# Reading an antibody interface with a PemK/MazF toxin

The target is a type II toxin-antitoxin PemK/MazF family toxin from Bacillales: MISKVKQGDVWLADVVFKGTRQTKQRPVIIVGNELALDVDVIIAPVTSQQPRNKFDVVLEYWEEAGLLKPSTARTSKIISIHGSELKRHLGVLHNHDLERVLHMCRNLF

The starting binder is an antibody Fv: VH: QVQLQQWGAGLLKPSETLSLTCAVYGGPVRNYFWSWIRQPPGKGLEWIGEILDNEPWEYNPSLKSRVTMSVDTSKNQFSLKVSSVTAADTAVYFCARLIDVKEGRSVWGKGTTVTVSS VL: QSVLTQPPSASGTPGQRVSISCSGSSSNIGRSSVWWYQQLPGTAPKLLIFLTNKRPSGVPDRFSGSKSGTSASLAISGLRSEDEADYYCAAWDPSLDMWVFGTGTKVTVL

The predicted pose of the binder on its target:
């Protein structure tokens, strides 16, 4: 599983949100560098809701990435999850959107 | 190859609840979006909604107040309920996986004819 | 009004090219890709075109799709008798948060 995961992949995943401790299935973007991949992967969750702050990235090419409706990457919510929580490969983020997502991830630090 | 088999009561009286079930063969029900679409006699297709793992994703706004969808992972099935039916709910109802962009395909059940008497 | 407008019918003789229009709005076709479904008589629909212009495996290359502005088109080149069916366009409408389908076009092969 981990050897097939590349930065910019879009997956359906079981994600545990720290505030609620509930697991929700949602699309995620693999943002972790492929050279740093481990049994765990670093992801940014995807939502269909409007952007909430400056770190939310509206995806321009959401359909080609395998998303069903207009989507936003929440880069301020990056987390590490075990690779087994990646359930289905939906597609690959367009390079334009990936560059914007990674830019915002870097700006978190 | 994934295949869908659907069933449910085909004749209802006004105000009853429509209940349909769709079984998934050749693949898991979990981790896919599943849809219900209906087609009134001689008319076009109308999307009812879709669901992921017992979490409603979206329902058609005009039907939302009357629609409930669910997934039963232990039986590998998903279901539709439409409450307070009227003659306007008479249609063929299809379960489907509308699209998988990565694989470029869709899967549909054969349809269930539902008639609401007047 | 959550519907895309299509002509109710189209016809041609074997070998001809038939085009089916699909008219929407800036909130659906203007923002979203267009999907086409073929429905043979008495059967469930099947996916014919996705992402506006891509064909699923097994769909002949005589079927093609395109869009411009708020309108889309399905073209059937080299019309064959088995193409006699109803054809529906569809698009996600972000302003309504729903899939919208076209009114349907019955293609008749003369």
């Amino acid at each position: 599983m981990i050897s097939k995961v590349k930065q910019g992949d879009v997956w359906l995943a079981d994600v545990v949100f720290k505030g609620t401790r509930q697991t929700k299935q949602r699309p995620v973007i693999i943002v972790g560098n492929e050279l740093a991949l481990d049994v765990d992967v670093i992801i940014a969750p995807v939502t269909s809701q409007q952007p909430r702050n400056k770190f939310d990235v509206v995806l321009e090419y959401w359909e080609e990435a395998g998303l069903l409706k207009p989507s936003t990457a929440r880069t301020s919510k990056i987390i590490s999850i075990h690779g087994s929580e990646l359930k289905r490969h939906l597609g690959v983020l367009h390079n334009h959107d990936l560059e914007r997502v990674l830019h915002m991830c870097r700006n978190l630090f | 190859q994934v295949q869908l088999q659907q069933w449910g009561a085909g004749l209802l009286k006004p105000s009853e609840t429509l209940s349909l079930t769709c079984a998934v063969y050749g693949g898991p029900v979990r981790n896919y979006f599943w849809s219900w679409i209906r087609q009134p006699p001689g008319k076009g297709l109308e999307w009812i909604g879709e669901i992921l793992d017992n979490e409603p994703w979206e329902y058609n706004p005009s039907l939302k107040s009357r629609v409930t969808m669910s997934v039963d992972t232990s039986k590998n099935q998903f279901s539709l309920k439409v409450s307070s039916v009227t003659a306007a709910d008479t249609a063929v109802y299809f379960c489907a996986r509308l699209i998988d962009v990565k694989e470029g395909r869709s899967v549909w059940g054969k349809g269930t004819t539902v008639t609401v008497s007047s | 009004q959550s519907v895309l407008t299509q002509p109710p019918s189209a016809s041609g003789t074997p070998g001809q090219r038939v085009s089916i229009s699909c008219s929407g709005s800036s909130s659906n076709i203007g923002r979203s890709s267009v999907w086409w479904y073929q429905q043979l008589p008495g059967t469930a629909p099947k996916l014919l075109i996705f992402l506006t212009n891509k064909r699923p495996s097994g769909v002949p290359d005589r079927f093609s799709g395109s869009k411009s502005g708020t309108s889309a088109s399905l073209a059937i080149s080299g019309l064959r008798s088995e193409d006699e069916a109803d054809y529906y366009c569809a698009a996600w409408d972000p302003s309504l948060d729903m899939w919208v389908f076209g009114t349907g076009t019955k293609v008749t092969v003369l």

The target site spans strands bearing Leu12, Asp14, Gln25 and Arg88, a helical stretch with Trp62, Glu63 and Glu64, and a loop with Leu68, Lys69 and Pro70. Binder residues are marked heavy or light and numbered sequentially along each chain; unmarked residues are the target's.

Every structure and binding change here is a computational prediction, not an observation. Each round alters the template, the best design so far.

## Round 1: Leucine in place of heavy Trp57, serine in place of heavy Glu58

Problem: Both original CDR-H2 residues rest against target Lys69, the glutamate forming a salt bridge. After these substitutions, does the antibody bind more or less avidly?

Solution: Apparently neither; predicted binding looks about the same, so the template stays. The leucine makes no lasting contact, but the serine hydrogen-bonds to Lys69 and light Asp97 takes over the salt bridge, perhaps compensating.

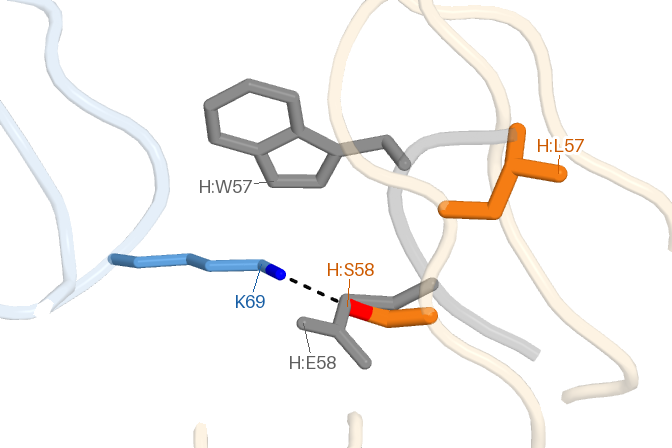
Heavy Leu57 and Ser58 by target Lys69, with old side chains gray, new ones orange and target residues blue. Each close-up shows one of several predicted models, with close polar atoms joined by dashes; the text goes by what most predictions agree on, which may be fewer bonds.

## Round 2: Lysine in place of heavy Arg30, tyrosine in place of light Ser33

Problem: The CDR-H1 arginine grazes target Asp14 and Gln25; the CDR-L1 serine hydrogen-bonds to Glu63. How would this pair change engagement?

Solution: It greatly weakens predicted engagement, leaving no reliable pose. Tyrosine may crowd the helix, though either substitution could be responsible.

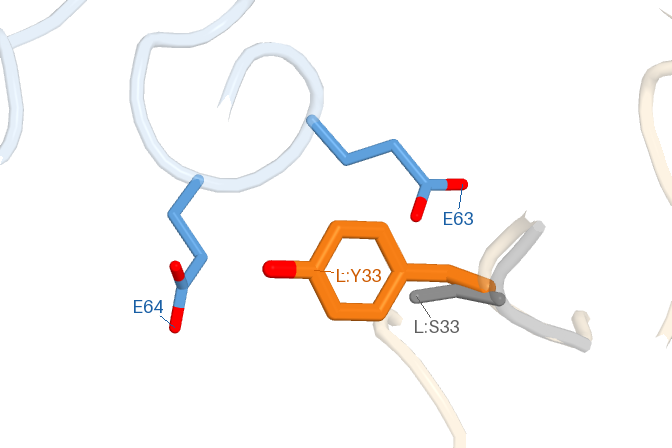
Light Tyr33, overlaid on the template's pose, by target Glu63 and Glu64.

## Round 3: Tyrosine in place of heavy Phe33, asparagine in place of heavy Asp53

Problem: The CDR-H1 phenylalanine contacts target Leu68; the CDR-H2 aspartate hydrogen-bonds to Gln25. Up, down or flat: where does binding go?

Solution: Down, sharply, in the prediction. No dependable contacts explain it, though burying a new hydroxyl against leucine could be costly.

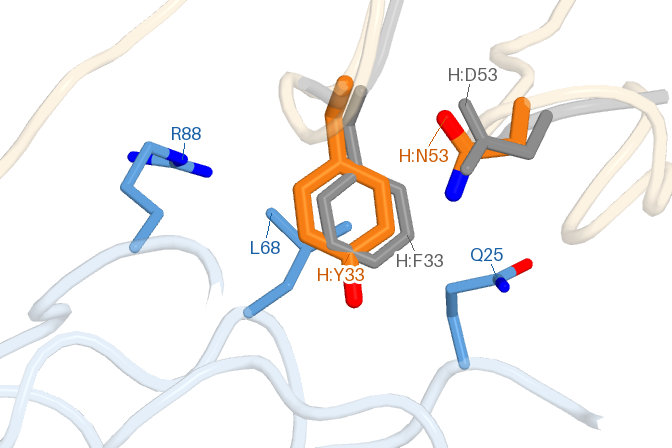
Heavy Tyr33 and Asn53 by target Gln25, Leu68 and Arg88.

## Round 4: Threonine in place of heavy Trp57, aspartate in place of light Asn53

Problem: The tryptophan leans on target Lys69; the CDR-L2 asparagine has no steady partner. How would you characterise the effect?

Solution: Unfavourable: modelled binding suffers badly. Losing the ring is tolerated in round 1, so that loss alone is an incomplete explanation.

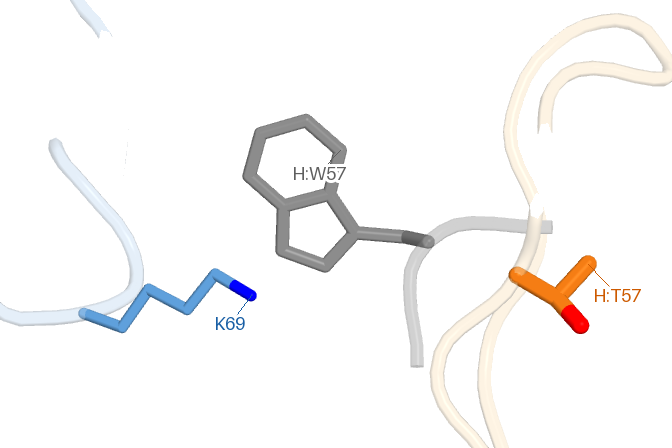
Heavy Thr57, overlaid on the template's pose, by target Lys69.

## Round 5: Aspartate in place of heavy Asn31, asparagine in place of heavy Trp57

Problem: Heavy Asn31, in CDR-H1, hydrogen-bonds to target Gln25 and Arg88 and touches Lys87; the tryptophan meets Lys69. Do these substitutions reduce affinity?

Solution: Yes, predicted affinity falls steeply. Aspartate lacks the amide's hydrogen-bond donor, which may matter, but its effect is not isolated.

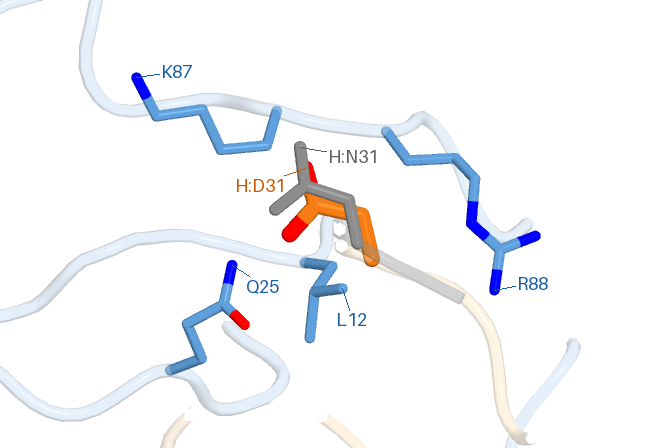
Heavy Asp31, overlaid on the template's pose, by target Gln25, Lys87 and Arg88.

## Round 6: Glycine in place of heavy Asn31, proline in place of light Leu51

Problem: The asparagine bonds to target Gln25; the CDR-L2 leucine lies against Glu63. Does this variant bind more or less avidly?

Solution: Far less avidly, the model suggests. Glycine removes the amide and proline constrains the backbone; either might unsettle its loop.

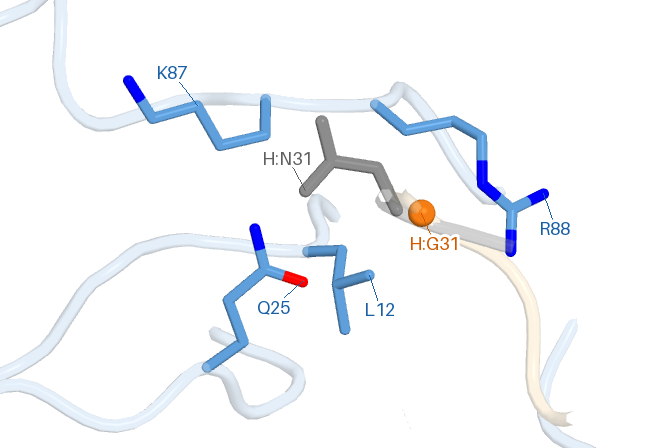
Heavy Gly31 by target Gln25, Lys87 and Arg88.

## Round 7: Glutamate in place of heavy Asn31, tyrosine in place of heavy Val101

Problem: The asparagine meets target Gln25, Lys87 and Arg88; the CDR-H3 valine sits against Gly66. How would engagement change?

Solution: Computed engagement weakens greatly. Both replacements are larger and may not fit, although no trustworthy pose confirms this.

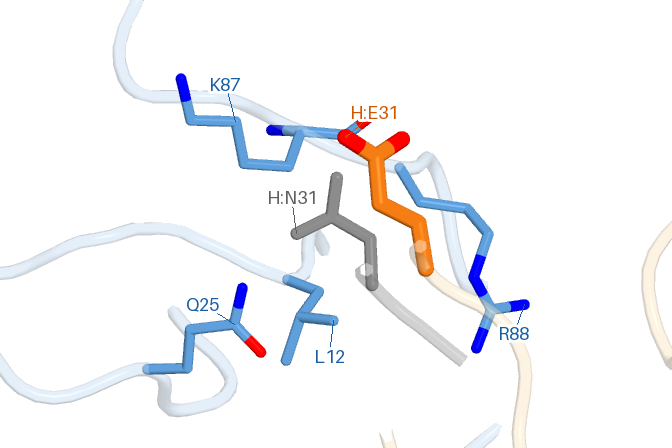
Heavy Glu31 by target Gln25, Lys87 and Arg88.

## Round 8: Aspartate in place of heavy Glu58, lysine in place of light Ser33

Problem: The glutamate pairs with target Lys69; the serine hydrogen-bonds to Glu63. Is binding up, down or flat?

Solution: Up, by a large predicted margin, and this becomes the template. The aspartate retains the Lys69 salt bridge, while the lysine keeps the backbone bond to Glu63 and pairs with Glu64. Positive charge plausibly suits this acidic helix, though the substitutions are not tested separately. Elsewhere, heavy Glu55 gains a salt bridge to Arg26, and heavy Asp53 loses its Gln25 hydrogen bond.

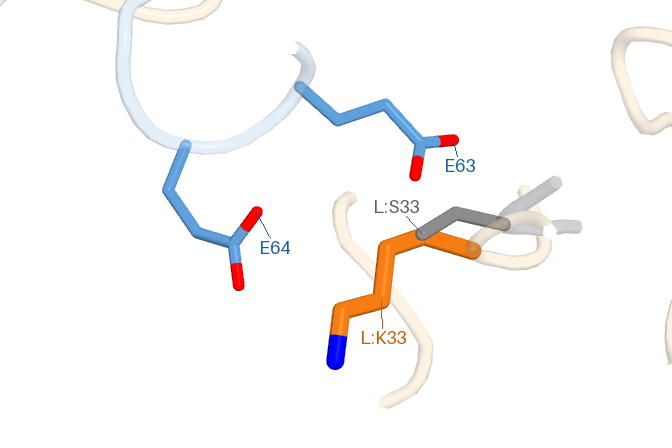
Light Lys33 by target Glu63 and Glu64.

## Round 9: Glutamine in place of heavy Asp53, valine in place of heavy Trp57

Problem: The aspartate now only brushes target Gln25, and the tryptophan rests on Pro27. How would you describe the effect?

Solution: Strongly unfavourable for predicted binding. Valine may be too short to reach Pro27, but the glutamine's share is unknown.

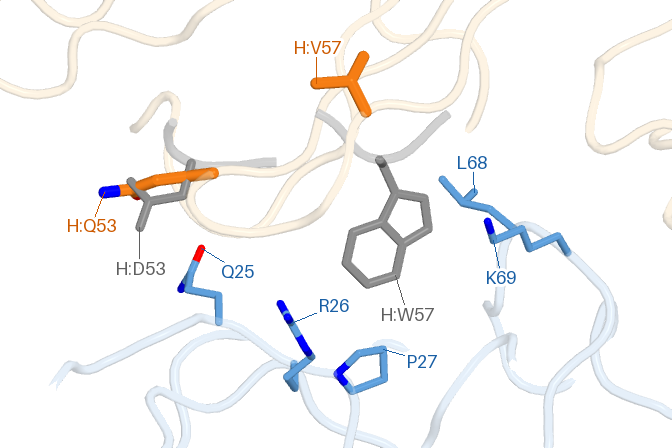
Heavy Gln53 and Val57, overlaid on the template's pose, by target Gln25, Pro27 and Lys69.

## Round 10: Leucine in place of heavy Trp57, arginine in place of light Lys33

Problem: The tryptophan covers target Pro27; the lysine engages Glu63 and Glu64. Does this pair reduce affinity?

Solution: Yes, predicted affinity drops. Arginine preserves the Glu64 salt bridge, but leucine merely skims Leu68 and Lys69. Heavy Arg30, Phe33 and Glu50 lose contacts with target Asp14, Leu12 and Leu68 respectively, suggesting a looser heavy-chain fit.

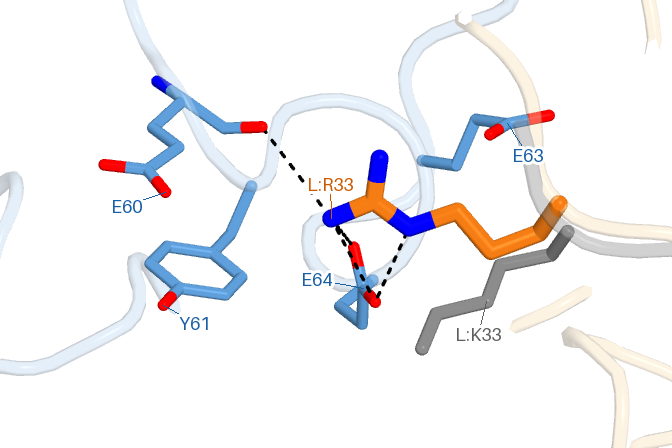
Light Arg33 by target Glu60, Glu63 and Glu64.

## Round 11: Tyrosine in place of heavy Phe33, asparagine in place of heavy Asp53

Problem: In this template, the phenylalanine touches target Leu12 and Leu68, while the aspartate grazes Gln25. Is binding now more or less avid?

Solution: Much less avid, as modelled, echoing round 3. The two leucines may prefer a nonpolar ring, although losing the aspartate's charge could also matter.

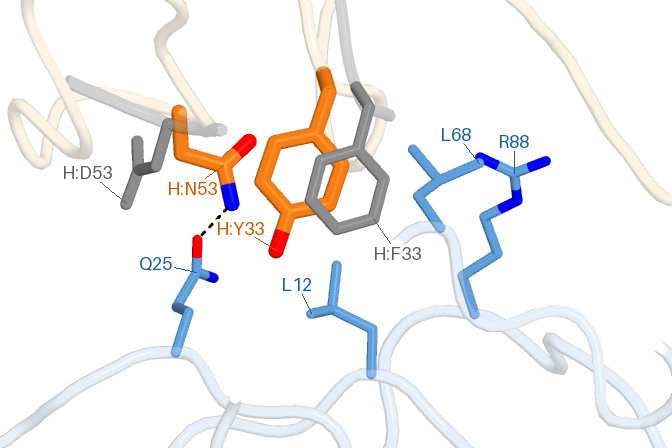
Heavy Tyr33 and Asn53 by target Leu12, Gln25 and Leu68.

## Round 12: Histidine in place of heavy Asn31, serine in place of heavy Trp57

Problem: The asparagine contacts target Gln25 and Lys87; the tryptophan meets Pro27. What happens to engagement?

Solution: It is predicted to weaken severely. Histidine may misplace the Gln25 hydrogen bond, and serine offers little packing surface.

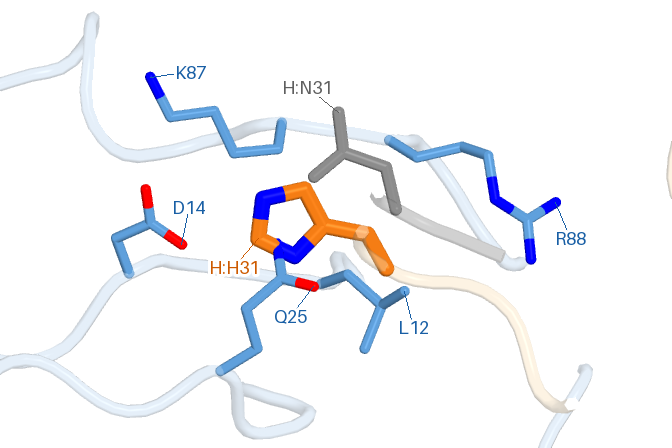
Heavy His31, overlaid on the template's pose, by target Gln25, Lys87 and Arg88.

## Round 13: Asparagine in place of heavy Lys102, tyrosine in place of light Lys33

Problem: The heavy lysine, in CDR-H3, hydrogen-bonds to target His89 and touches Leu90; the light lysine pairs with Glu64. Up, down or flat?

Solution: Far down, by prediction. As in round 2, tyrosine may suit the acidic helix poorly, but again it has a companion substitution.

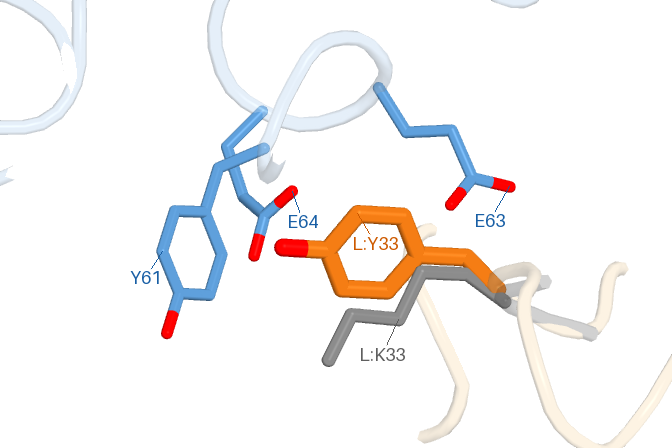
Light Tyr33, overlaid on the template's pose, by target Tyr61, Glu63 and Glu64.

## Round 14: Tyrosine in place of heavy Val101, asparagine in place of light Lys33

Problem: The valine abuts target Gly66; the lysine holds Glu63 and Glu64. How would you judge the effect?

Solution: Unfavourable: computed binding suffers heavily. Crowding at Gly66 and the loss of positive charge are both plausible causes.

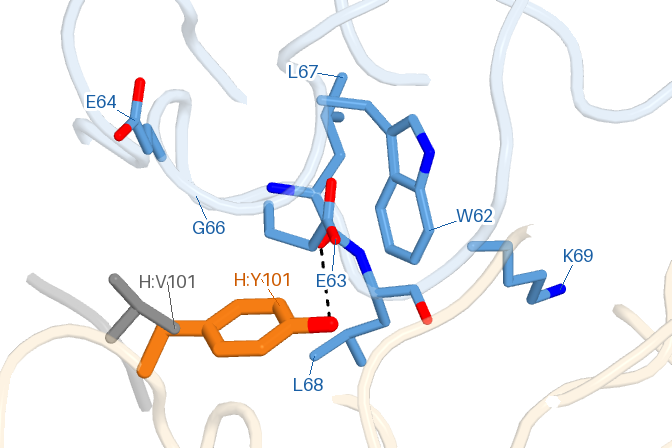
Heavy Tyr101 by target Glu63, Gly66 and Leu68.

## Round 15: Glutamine in place of heavy Arg30, arginine in place of light Lys33

Problem: Heavy Arg30 forms a salt bridge with target Asp14, as light Lys33 does with Glu64. Does replacing them reduce affinity?

Solution: Yes, expected affinity falls sharply. Both variants with light Arg33 fare worse, but without a credible pose the cause remains unclear.

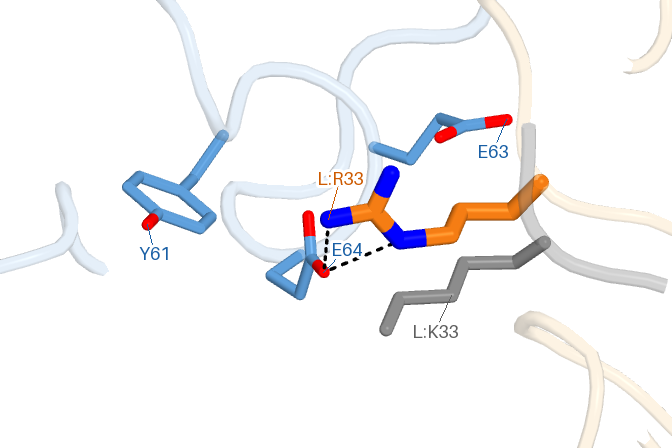
Light Arg33 by target Tyr61, Glu63 and Glu64.

## Round 16: Tyrosine in place of heavy Arg30, isoleucine in place of heavy Glu50

Problem: The arginine pairs with target Asp14; the CDR-H2 glutamate presses against Leu68. Does the variant bind more or less avidly?

Solution: More avidly, the model suggests, and both substitutions join the template. The tyrosine finds no steady partner here, while isoleucine contacts Leu68, probably a better match for that hydrophobic side chain than a carboxylate. Heavy Trp57 gains contacts with Thr47 and Ser48, although light Lys33 loses its salt bridge.

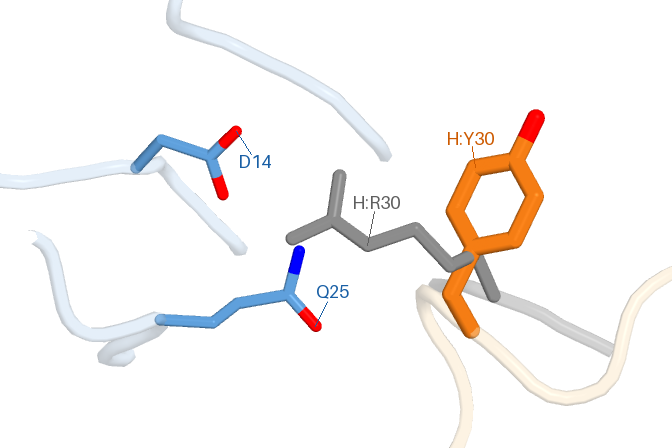
Heavy Tyr30 by target Asp14 and Gln25.

## Round 17: Phenylalanine in place of heavy Ile99, tryptophan in place of heavy Lys102

Problem: In CDR-H3, the isoleucine touches target Leu68, and the lysine meets His89 and Leu90. How would two aromatic side chains change engagement?

Solution: They leave predicted engagement about unchanged, and the template stays. Tryptophan spreads from His89 to Val92 but lacks the His89 hydrogen bond, and phenylalanine loses Leu68. Gains and losses may cancel.

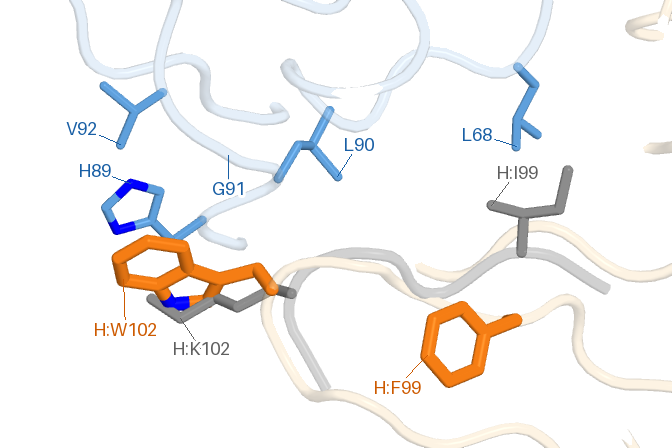
Heavy Phe99 and Trp102 by target Leu68 and His89 through Val92.

## Round 18: Tyrosine in place of both heavy Asp58 and light Pro94

Problem: The aspartate forms a salt bridge with target Lys69; the CDR-L3 proline has no stable contact. Is binding up, down or flat?

Solution: Up, in the prediction, and both substitutions are kept. Heavy Tyr58 lies against Lys69, while light Tyr94 hydrogen-bonds to Trp62 and rests on Pro70. Light Arg31 also pairs with Glu60. Together these contacts may outweigh the lost salt bridge.

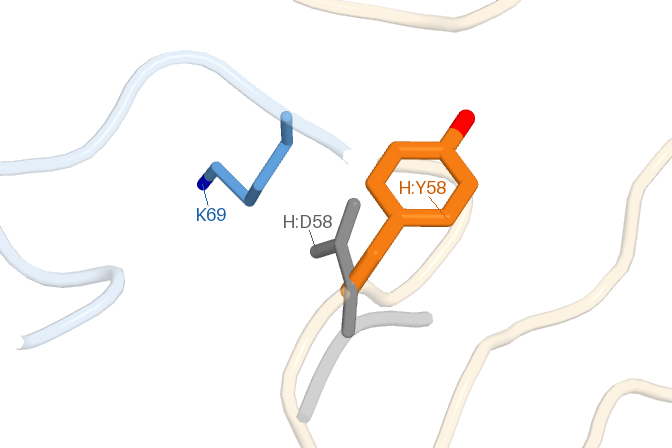
Heavy Tyr58 by target Lys69.

## What this target wants

The best design, far ahead of the start in predicted binding, combines rounds 8, 16 and 18. It carries heavy Tyr30, Ile50 and Tyr58 with light Lys33 and Tyr94: VH: QVQLQQWGAGLLKPSETLSLTCAVYGGPVYNYFWSWIRQPPGKGLEWIGIILDNEPWYYNPSLKSRVTMSVDTSKNQFSLKVSSVTAADTAVYFCARLIDVKEGRSVWGKGTTVTVSS VL: QSVLTQPPSASGTPGQRVSISCSGSSSNIGRSKVWWYQQLPGTAPKLLIFLTNKRPSGVPDRFSGSKSGTSASLAISGLRSEDEADYYCAAWDYSLDMWVFGTGTKVTVL

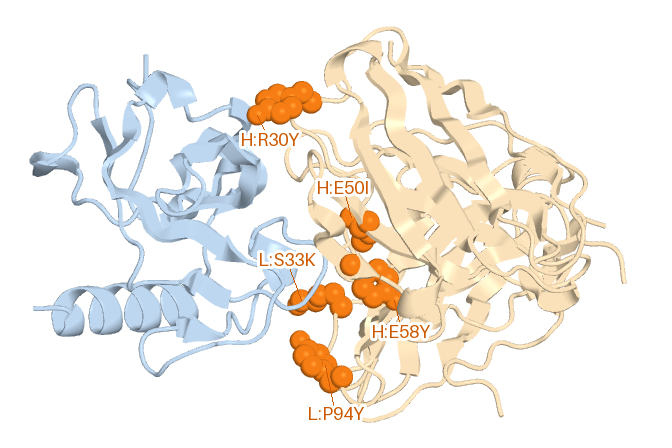
The final complex, target pale blue and binder pale orange, with side chains that differ from the start as orange spheres.

The predictions favour a hydrophobic centre, with heavy Phe33, Ile50, Leu52 and Leu98 covering target Leu12 and Leu68. Beside it, they favour aromatics: heavy Trp57 and Tyr58 and light Trp92 and Tyr94 gather around target Trp62, Lys69 and Pro70.

Polar partners complete the final model. Heavy Asn31 hydrogen-bonds to Gln25, and heavy Tyr30 now bonds to Asp14. Light Arg31 and Lys33 bring positive charge to target Glu60 and Glu64, the latter bridge appearing again. Heavy Glu55 and Asp100 bring negative charge to target Lys24, Arg26 and Arg88.

The predictions discourage replacing heavy Asn31, shrinking heavy Trp57, exchanging light Lys33 even for arginine, and placing tyrosine at heavy position 33 or 101. Because every round changes two residues, each caution is an inference from paired substitutions.